Client: The site on this target features a tyrosine in a loop. The protein is an I78 family peptidase inhibitor from Pseudomonadota, possibly just one domain of it.

Target sequence: MDNSTKTNVCRPDAAEALVDMNRLTDEQAMQRTGATIVRQIAPGQGVTMDYRQERVTIETDPRTGKITRAACG

Starting nanobody, numbered sequentially along the chain: QVQLVESGGGLVQAGGSLRLSCAASGYTSDNYWIGWFRQAPGKEREGVAAMIGRRGLPLYADSVKGRFTISRDKGKNTVYLQMDSLKPEDTATYYCAAVDLIDGGPGDLQWGQGTQVTVSS

Folding the sequences together gives this model.
């Protein structure tokens, strides 16, 4: 069995587990979630409205540096 | 099977407000990608706002940021789009679309039938 932690599909529970961590690099986010595309945003930032199975979207509070929400899509 | 029912569309004067609702059923988890798209006659469908994941991460297109607010009713799997400061260019058919993030795959968005929003000048 391949024990790689990287996939072309973002794992939803892994994305949700990022909340309250300090801001991650894109590589760290990919390794933790399996996403191949990382979208790092600030609260209120405008974004494209598409659903991408391979993407993780991560909101970080710029005042604290902590991830406040994260989800696949 | 997932079903989506939109409501709340109507005719409103510029500067006015409307609240759209999208009731989603048939999902077995609370981990959704659910969002609003709109299409005006002769134009391409464009995304407006989305609420993604179990914690409800809100996302907005630049064209509506600051005027529209997406929210979710925790008890009813209903997502709302509060539309304030409406402009004639917001006139469109508004569609709800969703996929369960646990069970969904690429291109698996399910679509509602749409609700008409008309903003008169």
């Amino acid at each position: 069995m391949d024990n790689s932690t990287k996939t072309n599909v973002c794992r939803p529970d892994a994305a949700e587990a990022l909340v309250d961590m300090n801001r991650l690099t894109d590589e760290q986010a990919m390794q933790r979630t399996g996403a191949t595309i990382v979208r790092q945003i600030a609260p209120g930032q405008g974004v494209t409205m598409d659903y991408r199975q391979e993407r993780v979207t991560i909101e970080t509070d710029p005042r604290t540096g902590k991830i406040t929400r994260a989800a696949c899509g | 099977q997932v079903q989506l029912v939109e409501s709340g569309g109507g005719l409103v004067q510029a500067g006015g407000s409307l609240r759209l609702s999208c009731a989603a059923s048939g999902y077995t988890s609370d981990n959704y990608w659910i969002g609003w798209f709109r299409q005006a006659p002769g134009k391409e469908r464009e995304g407006v706002a989305a609420m993604i994941g179990r914690r409800g991460l809100p996302l907005y297109a630049d064209s509506v940021k600051g005027r529209f607010t997406i929210s979710r009713d925790k008890g009813k799997n209903t997502v709302y789009l509060q539309m304030d400061s409406l402009k004639p260019e917001d006139t469109a058919t508004y569609y709800c679309a969703a996929v369960d993030l646990i069970d969904g795959g690429p291109g698996d968005l399910q679509w509602g039938q749409g609700t008409q929003v008309t903003v008169s000048s």

How does the nanobody meet that tyrosine?

Consultant: Every structure and outcome here is a computed prediction, with no assay behind it. The target's Tyr51 touches binder Trp33 in CDR1 and Val99, Leu101 and Leu109 in CDR3. In CDR2, Arg54 and Arg55 form salt bridges with the target's Asp13 and Glu16, while Leu59 rests against its Val47 and Met49.

Client: Is W33Y+P106W likely to gain or lose affinity?

Consultant: Likely neither. Binder Tyr33 keeps the contact with target Tyr51 and trades those with Asp50 and Gly73 for a hydrogen bond to Met49's backbone. CDR3's Trp106 meets Tyr51 where proline met Gln53, while binder Leu101 lets go of Tyr51. These exchanges may cancel, and the starting design stays.

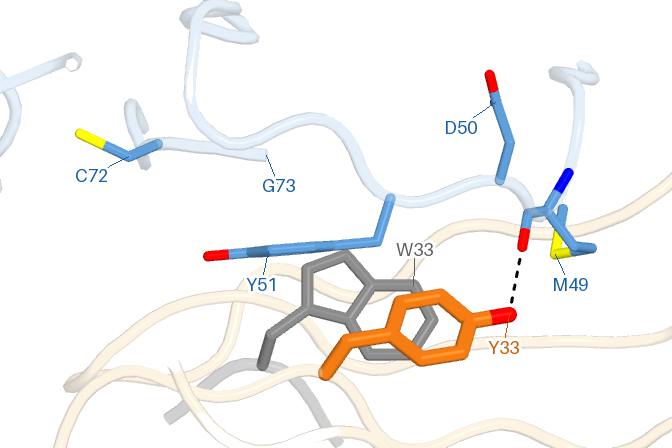
W33Y near target Met49, Asp50 and Tyr51, with the old side chain gray, the new one orange and target residues blue. Throughout, dashed lines are the polar contacts of just the one model drawn; only those that persist from model to model count as bonds in the text.

Client: Does L59T+L101M bring stronger binding?

Consultant: No, predicted binding weakens sharply. The binder's leucines covered target Val47 and Met49, and Pro12 and Tyr51, respectively. Losing nonpolar cover at both sites could matter, but the variant cannot be placed reliably, so its contacts are unknown.

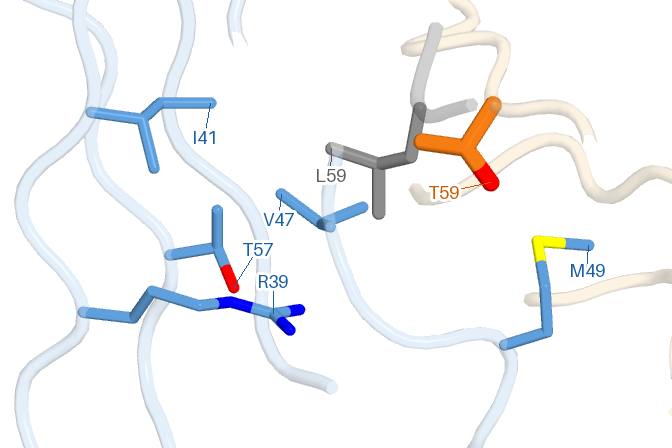
L59T beside target Val47 and Met49.

Client: How does N31P+L101F change affinity?

Consultant: It probably leaves it unchanged. CDR1's Pro31 gives up faint contacts, and Phe101 only grazes target Tyr51, where leucine lay against both it and Pro12. Binder Tyr32 may compensate by reaching target Pro12 and hydrogen bonding to Cys72's backbone. Neither change is kept.

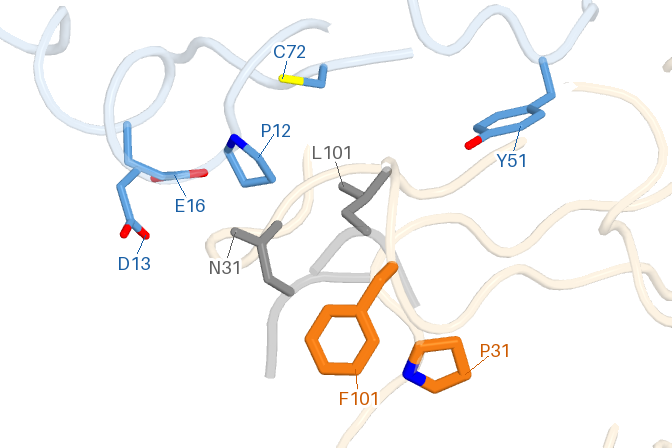
N31P and L101F with target Pro12, Tyr51 and Cys72.

Client: Would I52K+L59M gain or lose affinity?

Consultant: It is likely to lose a great deal. CDR2's Ile52 sat against target Ala71, and Leu59 against Val47 and Met49. Burying lysine's charge there could be costly, but with no dependable model, neither change can be singled out.

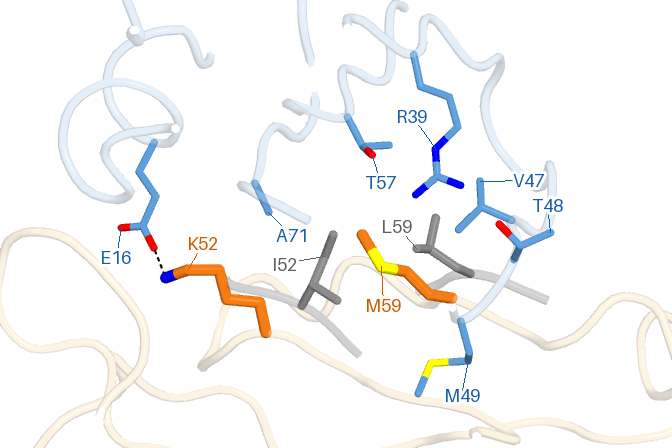
I52K and L59M near target Val47, Met49 and Ala71.

Client: Does R54H+V99R strengthen binding?

Consultant: No, binding is predicted to weaken, and the new arrangement is uncertain. Mostly neutral histidine would poorly replace binder Arg54's salt bridge to target Asp13, while arginine puts bulk and charge where Val99 touched target Tyr51. Either could contribute.

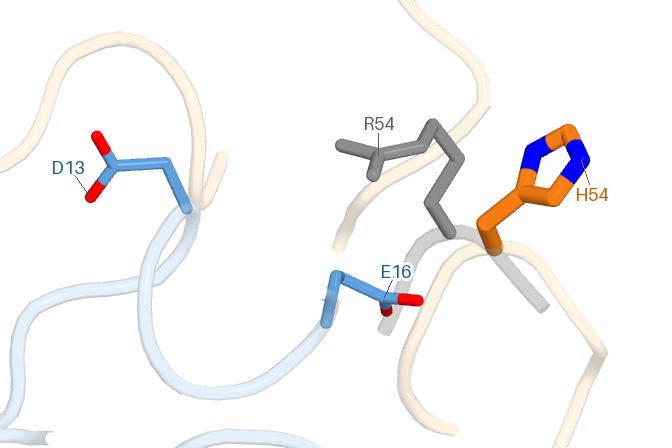
R54H near target Asp13 and Glu16.

Client: What does G104P+G105Q do to affinity?

Consultant: Probably very little. In CDR3, Pro104 picks up a glancing contact with target Tyr51, while Gln105 loses glycine's light touch on Tyr51 and Gln53. Both positions seem peripheral, and the starting design remains the best design so far.

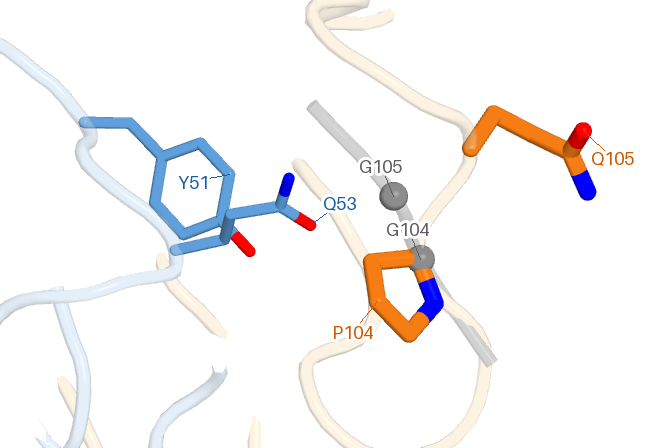
G104P and G105Q beside target Tyr51 and Gln53.

Client: Is A50V+L57I likely to gain or lose affinity?

Consultant: Likely to gain, making it the best design so far. In CDR2, Val50 presses against target Met49, which alanine only brushed. Ile57 keeps target Thr57 and Arg69 but exchanges Glu59 for Ala70. These branched side chains may fit the nonpolar surface more snugly, although framework Tyr60 loses its backbone hydrogen bond to target Val47.

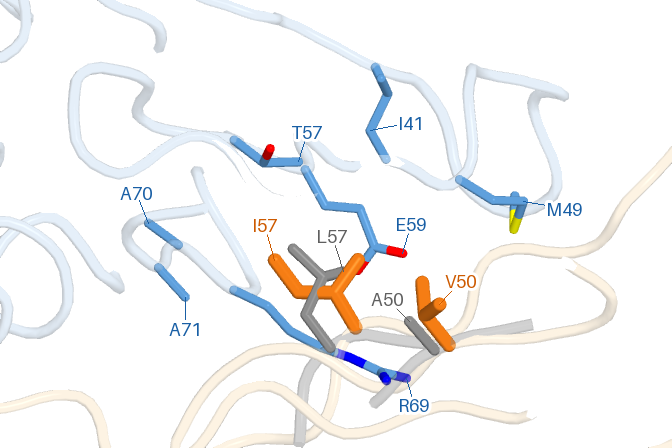
A50V and L57I with target Met49, Thr57, Arg69 and Ala70.

Client: From there, does I57L+P106V give stronger binding?

Consultant: No, modelled binding weakens. Binder Leu57 returns from target Ala70 to Glu59, and Val106 merely skims Lys6, Val9 and Gln53. Binder Trp33 also loses target Gly73, and Leu109 loses Tyr51. This supports isoleucine at 57, though the reversal is not tested alone.

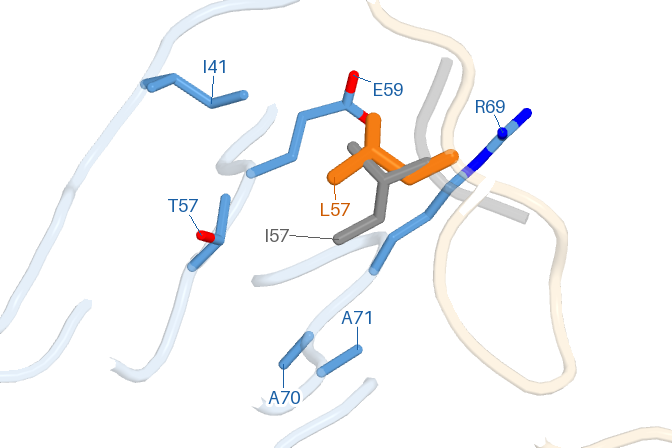
I57L near target Thr57, Glu59, Arg69 and Ala70.

Client: How does I57V+L109S affect affinity?

Consultant: It probably lowers it greatly. Valine shortens the binder side chain lying against target Thr57, Arg69 and Ala70, and serine removes a nonpolar partner of Tyr51. Lost packing is plausible, but there is no trustworthy structure to confirm it.

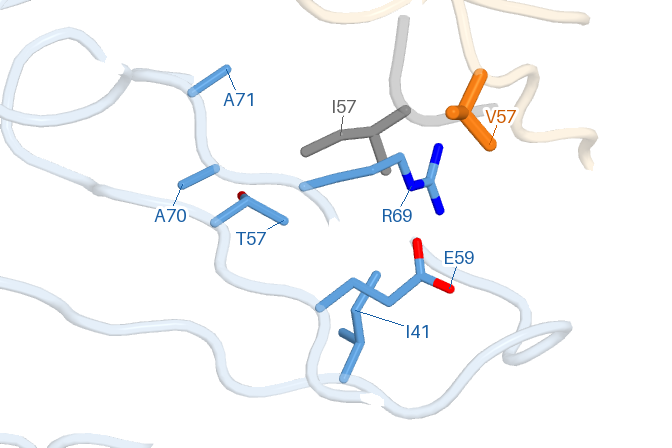
I57V with target Thr57, Arg69 and Ala70.

Client: Should L59G+D103E gain or lose affinity?

Consultant: It is likely to gain, and becomes the best design so far. Binder Gly59 keeps only a light touch on target Val47 and Met49, while binder Ile52 shifts from Ala71 to Val47. CDR3's longer Glu103 hydrogen bonds to target Asp13's backbone, despite their like charges. That bond or the CDR2 shift may outweigh lost contacts, including Leu109's with target Tyr51.

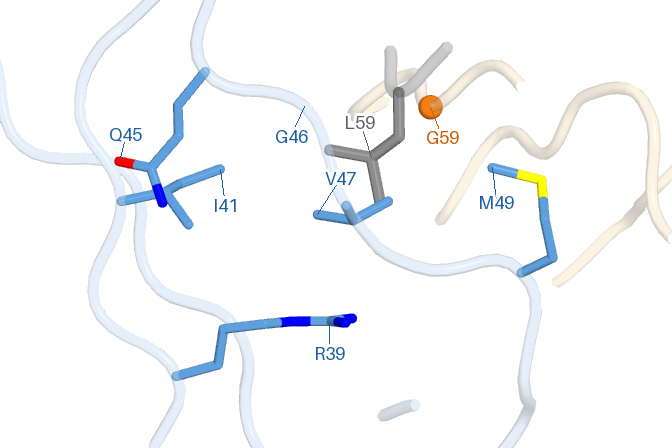
L59G beside target Gly46, Val47 and Met49.

Client: Does G53S+P106F make binding stronger?

Consultant: No, it is predicted to be much weaker. Binder Ser53 grazes target Ala71 just as glycine did, and Phe106 spreads over Tyr51, Gln53 and Cys72, well beyond proline's reach. However, binder Trp33 loses target Asp50 and Gly73, and Arg55 loses Val19. The new ring may displace established contacts, or CDR2 may need glycine's flexibility.

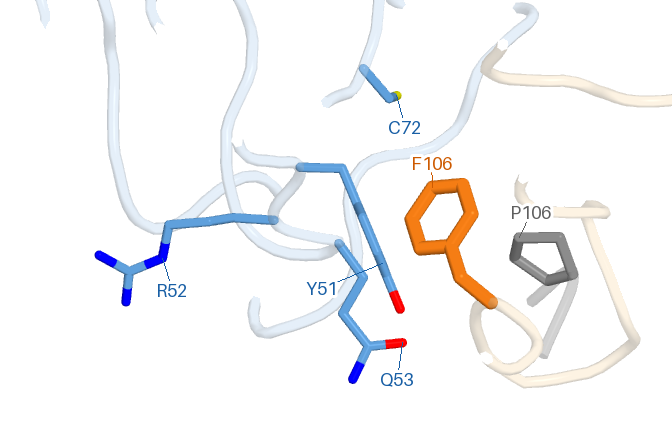
P106F with target Tyr51, Gln53 and Cys72.

Client: How does P58I+P106K change affinity?

Consultant: It probably raises it, so both changes join the best design so far. Binder Ile58 skims target Gln45, Gly46 and Val47, leaving Arg69, and Lys106 brushes Gln53 instead of Tyr51. Binder Leu109 regains Tyr51, while Ile52 loses Val47. Such faint new contacts explain little, though removing the prolines may let the loops settle differently.

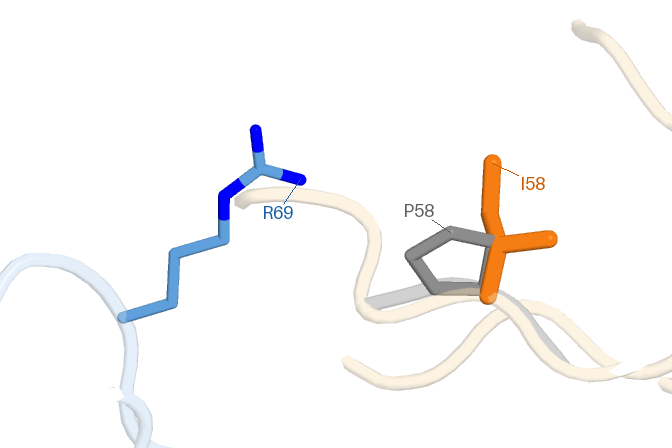
P58I near target Arg69.

Client: Is G107Y+D108S likely to gain or lose affinity?

Consultant: Likely to gain, and it takes over as the best design so far. Where glycine hardly reached the target, CDR3's Tyr107 lies against Val9, Pro12 and Tyr51 and makes a backbone hydrogen bond with Gln53. Ser108 grazes Tyr51, where aspartate had no lasting contact. Binder Asp30 and Asn31 reach target Pro12 as Leu101 leaves it. The ring plausibly fills a nonpolar patch, though the changes come as a pair.

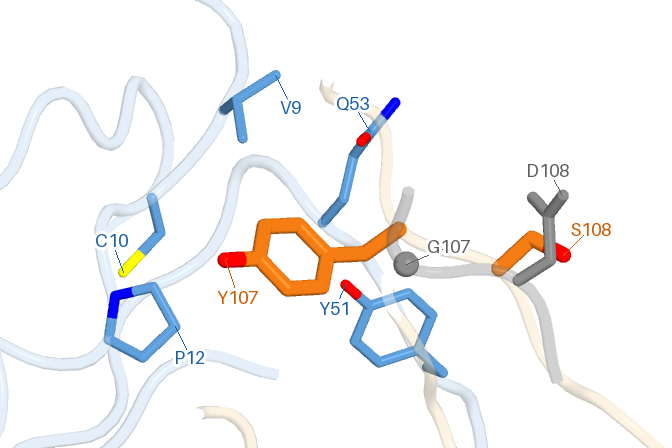
G107Y and D108S with target Val9, Pro12, Tyr51 and Gln53.

Client: Does G56E+G59R bring stronger binding?

Consultant: No, predicted binding holds level, and neither is kept. Binder Glu56 retains glycine's backbone hydrogen bond to target Arg69. Unlike glycine, binder Arg59 reaches widely, forming a salt bridge with target Glu59 and hydrogen bonds to the backbone of Ala42 and Gln45. The cost of stripping water from charged groups may offset these gains.

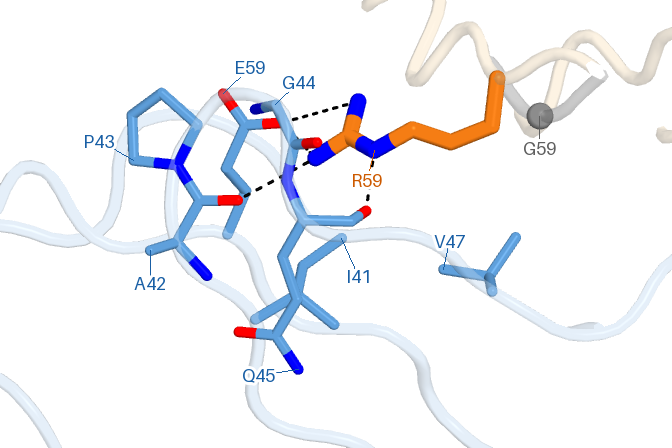
G59R near target Ala42, Gln45, Val47 and Glu59.

Client: What does I58P+G59L do to affinity?

Consultant: It probably lowers it sharply. Restored binder Pro58 leaves the target's Gln45 to Val47 stretch and grazes Arg69, while Leu59 leans on Val47. Binder Arg55 loses its backbone hydrogen bond to Arg69, and Trp33 loses target Gly73. Since arginine was tolerated at 59, bulk alone is an unlikely cause; this pair may shift CDR2 unfavorably.

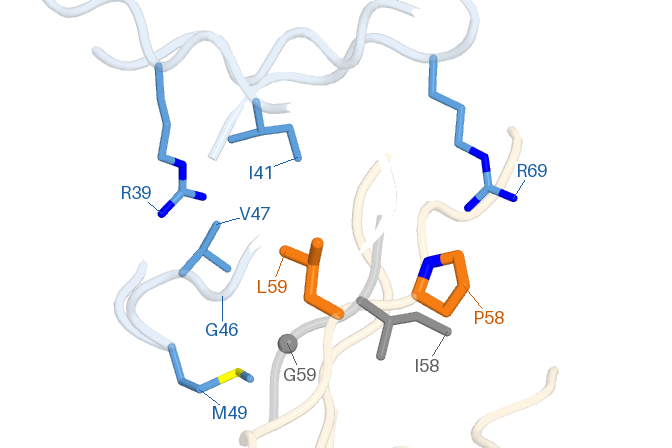
I58P and G59L with target Gly46, Val47 and Arg69.

Client: Would G105T+S108G gain or lose affinity?

Consultant: It is likely to lose. Binder Thr105 brushes target Tyr51 and Gln53 instead of Val9, and Gly108 drops serine's slight contact with Tyr51. Binder Asp30 and Asn31 leave target Pro12, but they also did so with G56E+G59R at no net cost, so the cause is unclear.

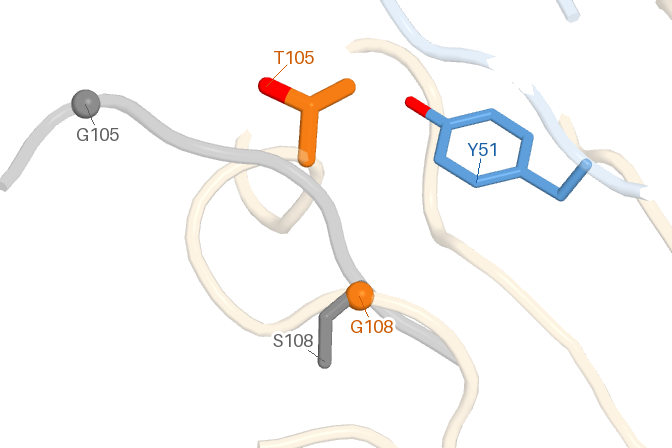
G105T and S108G near target Tyr51, with the old binder laid onto the new pose.

Client: Does I52Y+Y107M strengthen binding?

Consultant: No, computed binding is far weaker. Binder Tyr52 extends beyond target Ala71 to Cys72 and Gly73 and hydrogen bonds to Arg39 and Thr57. Met107, however, touches only Gln53, abandoning Val9, Pro12 and Tyr51. Losing that ring may outweigh the additions, or Tyr52 may crowd binder Trp33, which loses Gly73.

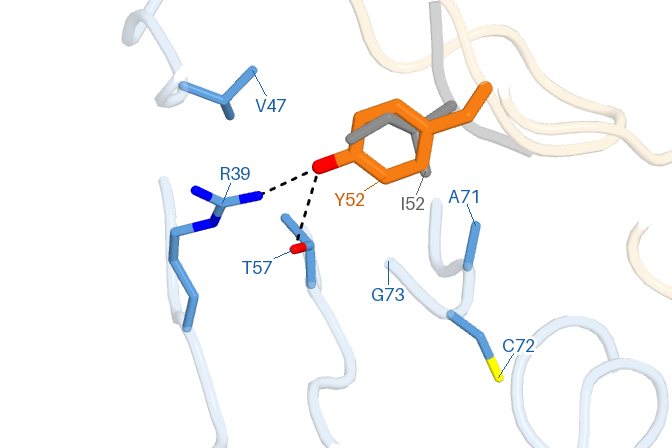
I52Y with target Arg39, Thr57, Ala71 and Gly73.

Client: How does G53N+L109R change affinity?

Consultant: It probably lowers it greatly, and no convincing complex emerges. Asparagine adds bulk where binder Gly53 lay close to target Glu16 and Ala71, and arginine brings charge where Leu109 met Tyr51. Either could disturb the fit.

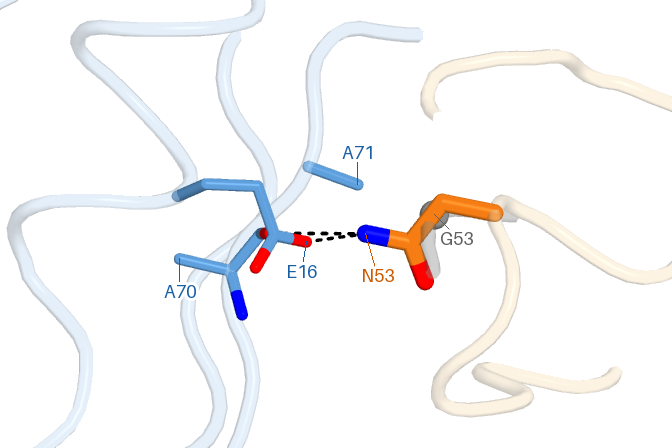
G53N beside target Glu16, Ala70 and Ala71.

Client: Which design comes out best overall?

Consultant: The one carrying A50V+L57I+P58I+L59G+D103E+P106K+G107Y+D108S. Its interface is modelled with confidence, and it is predicted to bind far better than the start.

Final sequence: QVQLVESGGGLVQAGGSLRLSCAASGYTSDNYWIGWFRQAPGKEREGVAVMIGRRGIIGYADSVKGRFTISRDKGKNTVYLQMDSLKPEDTATYYCAAVDLIEGGKYSLQWGQGTQVTVSS

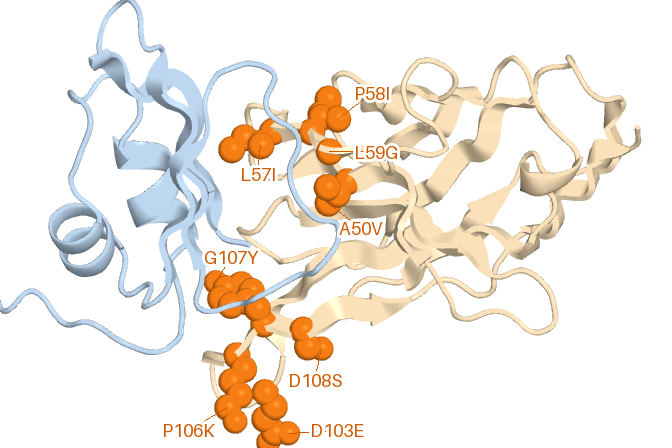
The whole final complex, with the target pale blue, the binder pale orange and side chains that differ from the start as orange spheres.

Client: So what does this target want from a binder?

Consultant: The predictions favor aromatic and nonpolar side chains around target Tyr51: binder Trp33, Val99, Leu109 and Tyr107, whose ring also covers Val9 and Pro12. They favor compact hydrophobic residues in CDR2, with Val50 against target Met49, Ile52 against Ala71, and Ile57 against Val47, Thr57, Arg69 and Ala70. Binder Arg54 and Arg55 complement the target's acidic helix at Glu16, and backbone hydrogen bonds tie binder positions 55 and 56 to Arg69.

They disfavor replacing binder Gly53, Ile52 or Tyr107, putting polar residues at 109, or restoring Pro58 with Leu59. All changes came in pairs, so the case for any single position is an inference. Extra contacts alone are not enough: the favored designs add nonpolar fit while keeping most of the existing interface in place.